# Designing a minibinder for a TonB C-terminal domain-containing protein

The target is a TonB C-terminal domain-containing protein from Rhodobacterales.

Target sequence: MQEQAAGSSRQQAKGDGGADAATTGDTKRTASLKNRWGAAIISRIERQKRPPRGGGEGTVRLHLTVSTQGRLMTVSITRSSGNAKVDQAAVAAVKRARVPRAPKALAPGSYSFTFRTTFTG

Starting binder sequence: MNLEKMSEAYRFIKSEVKKRRAKGMSKEEILEEVISAFRSYVLKEEGEEPTDDFVEWAKDVVRELLA

Modelled complex:
């Protein structure tokens, strides 16, 4: 697996924004704060997962928009598992989760997260 | 840390906690051993050690599962 590391990463395009340390530091700090928040959101969703009705397994890719106040604004499926009951279980888990508030240092607003989750039958 | 794979990491941690709880290990021992296993898991899956943030996330997950 190839990583998207904060501050140094291998990727197709060179990510050298040319910014000085202060500007680069702000960008890295924002990305780090968002990632910590995203990890907490994902763990809350994972705690809410329940077996899909009728059984089944598969991986669903989801896109969320969450406010810094901890409100789920939107959820959508960007890649279906191929099983509607699995897809429904994934969305239900997101809606059941109590998403946490963002770290205070992250600028107020709404942020988007994409992740995938797997149901094993 | 790759958010796309966080769900898999969570499942790994949950499985490792469950196994050790079944053995009757103390919460402190479970935390220590599961975090050690998590570091090895990430190294194997990602080719590098987890970041400090990712380790702290894993510790929080373990603590919540044991609460």

All structures and outcomes here are computed predictions, and none has been confirmed by experiment.

## Candidate 1

Problem: What happens with leucine in place of Glu4 in the binder's first helix and tyrosine in place of Asp53 in its third?

Solution: Predicted binding is weaker. The original acids form salt bridges with target Arg61 and Arg36, respectively. Neutral replacements cannot supply these, which may explain why the candidate has no reliable placement.

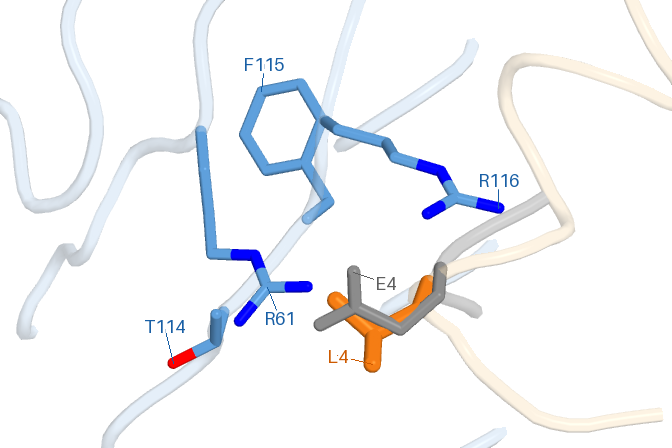
Leucine (orange) in place of binder Glu4 (gray), near target Arg61, Thr114 and Phe115 (blue). Each close-up shows one of several predicted models, with close polar atoms joined by dashes; the description keeps to bonds found in a majority of the models.

## Candidate 2

Problem: How does the binder fare with isoleucine in place of Leu3 in helix 1 and glutamine in place of Trp57 in helix 3?

Solution: It ranks far worse, and its position becomes uncertain. Leu3 rests against target Gly38, Ala39 and Ile42, while Trp57 covers target Ala39 and Ser43 and hydrogen-bonds to the Ala39 backbone. Either replacement could spoil this close fit.

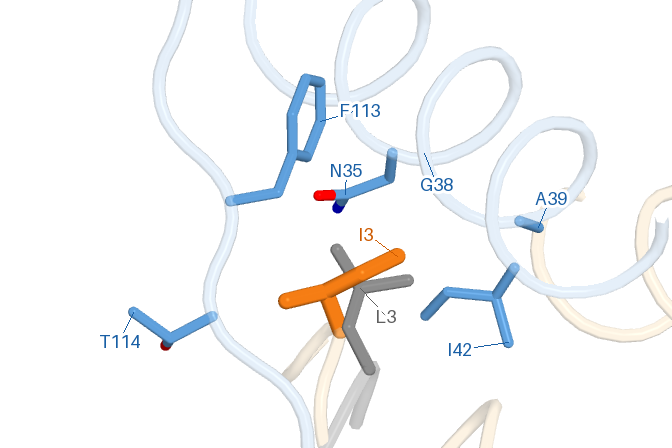
Isoleucine in place of binder Leu3, near target Gly38, Ala39 and Ile42.

## Candidate 3

Problem: What does glutamine in place of Glu64 do in the binder's third helix?

Solution: The replacement is predicted to be advantageous, and this candidate becomes the parent sequence. Glu64 only grazes target Arg47, whereas Gln64 hydrogen-bonds to it through its own backbone. That bond may contribute, though it does not explain why the neutral side chain is preferred.

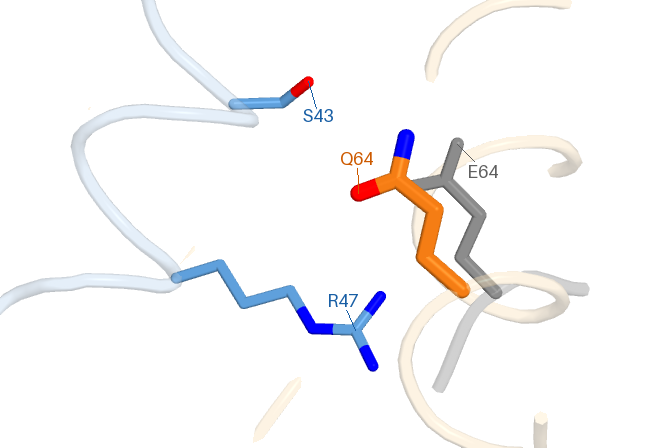
Glutamine in place of binder Glu64, near target Ser43 and Arg47.

## Candidate 4

Problem: What follows from tyrosine in place of Ser7 in the binder's first helix?

Solution: Predicted binding is much weaker. Ser7 hydrogen-bonds to target Glu46 and Thr117, linking a helix and a strand. Tyrosine also has a hydroxyl, but its ring is probably too large here, and no dependable binding arrangement emerges.

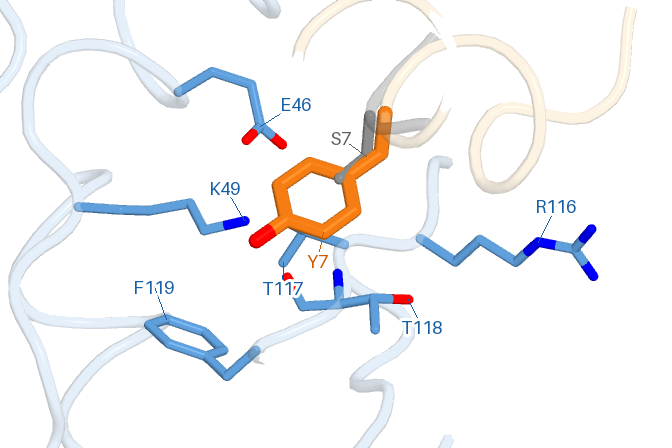
Tyrosine in place of binder Ser7, overlaid on the parent's pose near target Glu46 and Thr117.

## Candidate 5

Problem: Suppose the binder has serine in place of Asn2 in its opening loop and proline in place of Ser7. How does it rank?

Solution: Far worse, with no clear placement. Asn2 has no lasting target contact, so suspicion falls on proline, which removes the Ser7 hydroxyl and tends to disrupt helices, although neither replacement is tested alone.

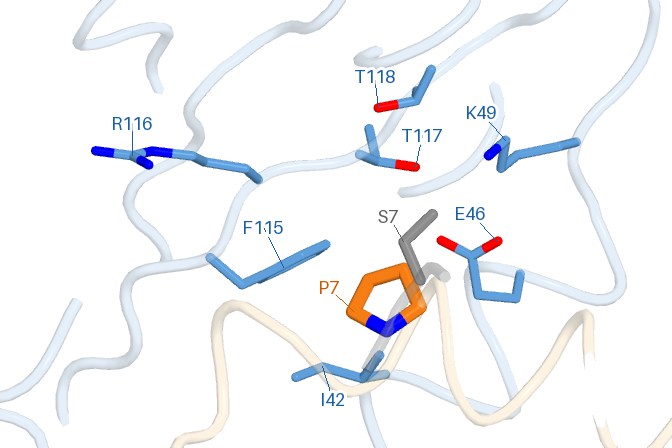
Proline in place of binder Ser7, near target Glu46 and Thr117.

## Candidate 6

Problem: Does tryptophan in place of the binder's Leu3 help or hurt?

Solution: It is predicted to be severely damaging. Leu3 nestles among target Asn35, Gly38, Ala39, Ile42 and Phe113. The double ring likely overfills that space, leaving the binder without a convincing fit.

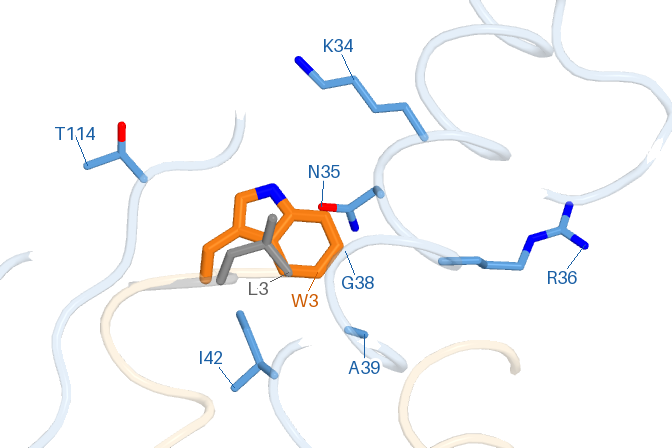
Tryptophan in place of binder Leu3, overlaid on the parent's pose near target Asn35, Gly38 and Ile42.

## Candidate 7

Problem: What about glutamine in place of Met1 at the binder's tip, with glutamate in place of Val61 in helix 3?

Solution: The pair ranks far worse, and the modelled complex is unreliable. Met1 lies against target Ala39, and Val61 brushes target Ser43. Both replacements make nonpolar side chains polar, so either could carry the cost.

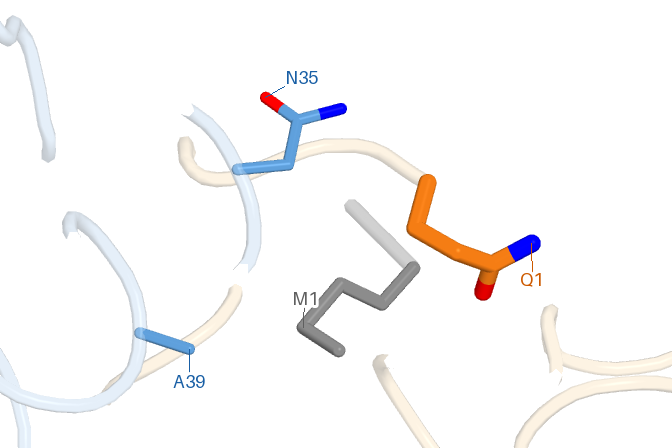
Glutamine in place of binder Met1, near target Asn35 and Ala39.

## Candidate 8

Problem: How much changes with isoleucine in place of Met6 in the binder's first helix?

Solution: Predicted binding is much stronger, and Ile6 enters the parent sequence. Both side chains contact target Ala39 and Ile42, so the contacts alone do not explain the gain. A compact, branched side chain may fit this nonpolar patch more snugly than flexible methionine.

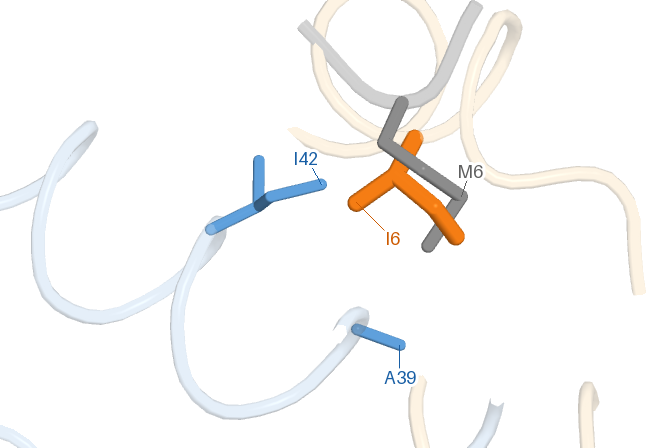
Isoleucine in place of binder Met6, near target Ala39 and Ile42.

## Candidate 9

Problem: What is the effect of alanine in place of the binder's Val61?

Solution: The candidate ranks worse. Valine's glancing contact with target Ser43 disappears with the shorter side chain. So little is lost at the interface that valine may also be supporting the binder's own fold.

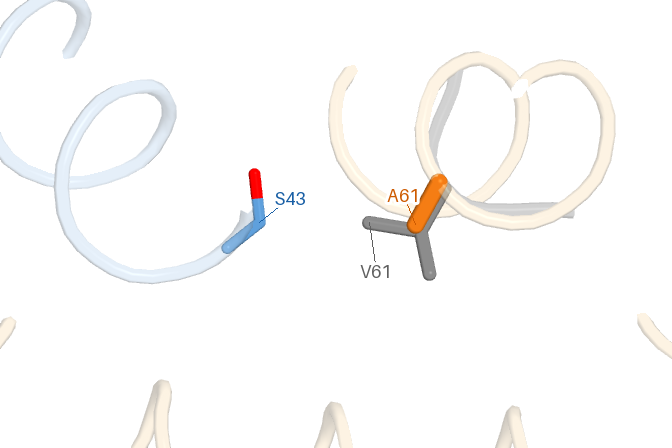
Alanine in place of binder Val61, near target Ser43.

## Candidate 10

Problem: How does the binder respond to glutamine in place of Glu4 and leucine in place of Ile6?

Solution: Predicted binding is stronger, and both replacements join the parent sequence. Position 4 trades its salt bridge with target Arg61 for hydrogen bonds to the backbone of target Thr114 and Arg116, and its own backbone also bonds to Arg116. An amide, being both donor and acceptor, suits an exposed strand.

Leu6 keeps the contacts with target Ala39 and Ile42. Meanwhile, binder Ser7 gains a hydrogen bond to the target's Thr118 backbone, and binder Arg11 reaches target Thr120. The improvement cannot be assigned to either replacement alone.

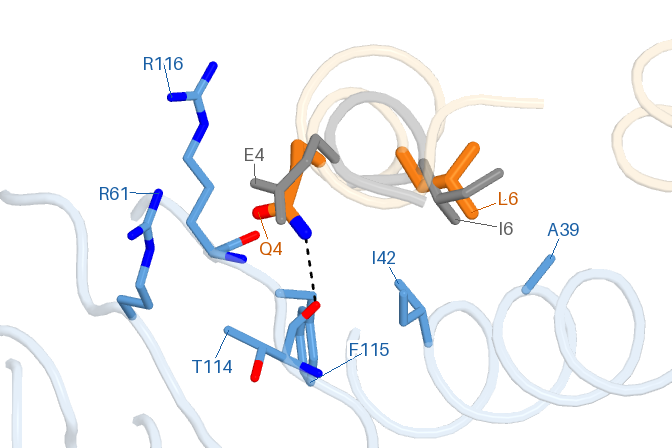
Glutamine and leucine in place of binder Glu4 and Ile6, near target Ala39, Ile42, Thr114 and Arg116.

## Candidate 11

Problem: Where does glutamine in place of Tyr10, in helix 1, leave the binder?

Solution: It ranks far worse. Tyr10 spreads across target Ser43, Glu46 and Arg47, whereas the candidate finds no definite position. Glutamine probably cannot match the ring's broad surface.

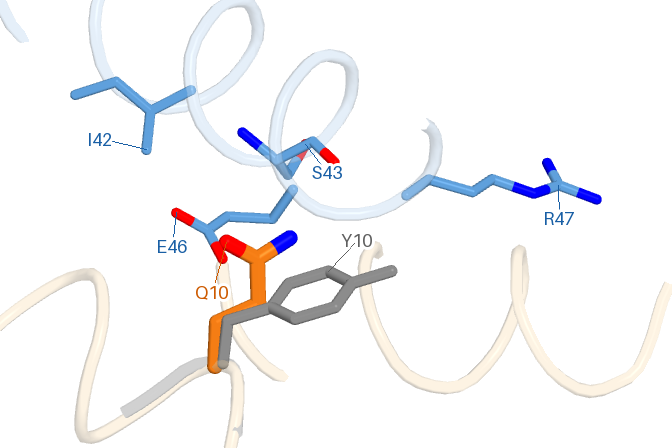
Glutamine in place of binder Tyr10, overlaid on the parent's pose near target Ser43, Glu46 and Arg47.

## Candidate 12

Problem: What if the binder takes asparagine in place of Tyr10 and valine in place of neighbouring Arg11?

Solution: The combination is predicted to be highly damaging, with no trustworthy placement. The ring is again absent, as is the long arginine that lies along target Thr118 and Thr120. Losing tyrosine may suffice, so valine's share is unknown.

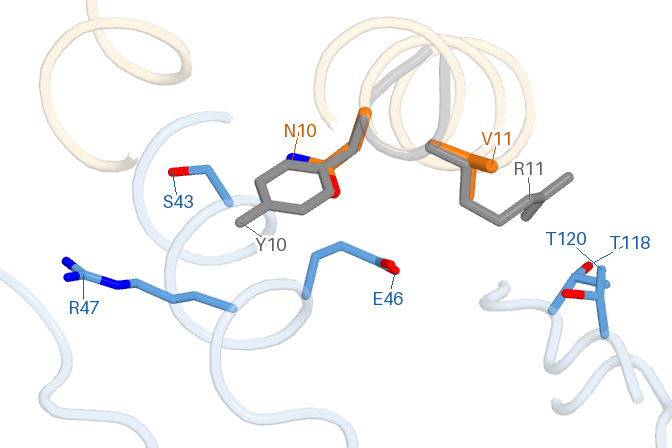
Asparagine and valine in place of binder Tyr10 and Arg11, overlaid on the parent's pose near target Glu46, Arg47, Thr118 and Thr120.

## Candidate 13

Problem: What comes of tryptophan in place of the binder's Leu3 together with methionine in place of Leu6?

Solution: Predicted binding is much weaker, and the complex is poorly defined. Both leucines meet target Ala39 and Ile42. The result agrees with earlier single replacements, which disfavor tryptophan at position 3 and rank methionine below isoleucine at position 6.

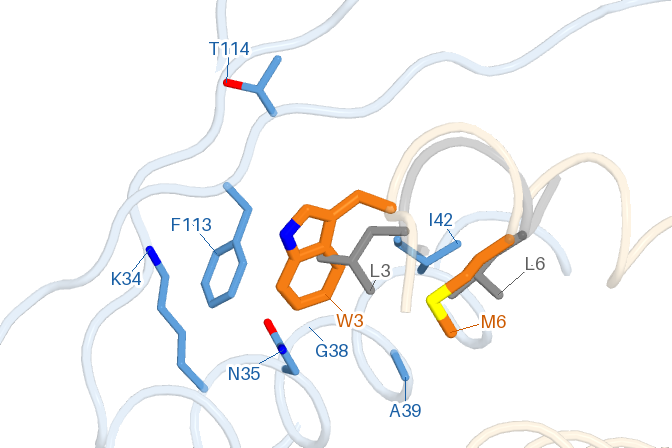
Tryptophan and methionine in place of binder Leu3 and Leu6, near target Gly38, Ala39 and Ile42.

## Candidate 14

Problem: How does histidine in place of the binder's Met1 compare?

Solution: It ranks far worse. Met1 leans on target Arg36 and Ala39, and its backbone hydrogen-bonds to target Asn35, but histidine holds no stable contact. Binder Leu3 and Asp53 also lose their packing against target Asn35 and Arg36, respectively, and binder Ser7 loses its bond to target Thr118. Methionine may therefore help seat the wider interface.

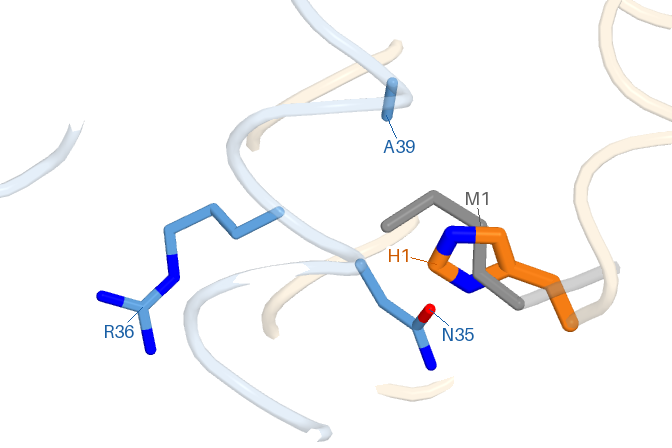
Histidine in place of binder Met1, near target Asn35, Arg36 and Ala39.

## Candidate 15

Problem: What should we expect from proline in place of the binder's Leu3?

Solution: Predicted binding is far weaker, with the binder's location unresolved. Proline probably cannot reproduce leucine's reach across target Asn35, Gly38, Ala39 and Ile42, and it may reshape the start of the binder's helix.

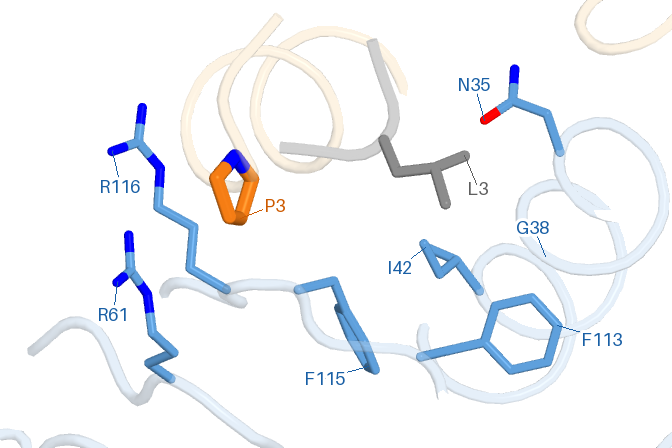
Proline in place of binder Leu3, overlaid on the parent's pose near target Asn35, Gly38 and Ile42.

## Candidate 16

Problem: Which way does alanine in place of the binder's Gln4 move the prediction?

Solution: The candidate ranks worse. Alanine only skims target Arg116, the hydrogen bonds from position 4 vanish, and binder Arg11 loses contact with target Thr120. This suggests a useful role for the glutamine amide.

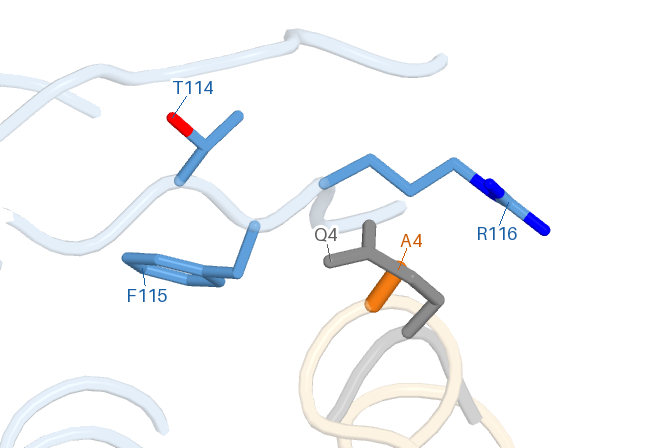
Alanine in place of binder Gln4, near target Thr114, Phe115 and Arg116.

## What the target wants

The best design is candidate 10, which ranks far better than the start and carries Gln4, Leu6 and Gln64.

Final binder sequence: MNLQKLSEAYRFIKSEVKKRRAKGMSKEEILEEVISAFRSYVLKEEGEEPTDDFVEWAKDVVRQLLA

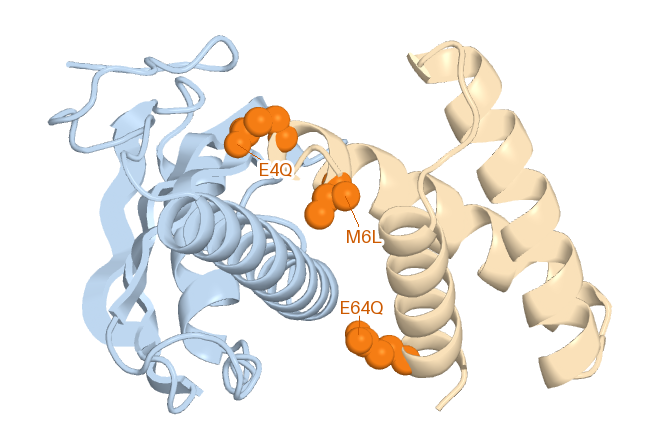
The final complex, with the target pale blue, the binder pale orange and side chains that differ from the start as orange spheres.

The predictions favor a binder whose first helix engages both a helix and a strand of the target. Around target Ala39 and Ile42, they prefer medium-sized, branched hydrophobic side chains: leucine at binder position 3, and leucine or isoleucine at position 6. Along the strand they favor hydrogen bonding, with binder Gln4 meeting the target backbone and a small Ser7 bridging target Glu46 and Thr117.

Beyond this core, the predictions favor the binder's flexible Met1, aromatic Tyr10, nonpolar Val61 and neutral Gln64. Its Arg11, Asp53 and Trp57 add packing, a salt bridge and a hydrogen bond, though none is tested alone. The changes to avoid, by these predictions, are bulky rings or proline at positions 3 and 7, polar replacements for Met1 or Tyr10, and trimming positions 4 or 61 to alanine.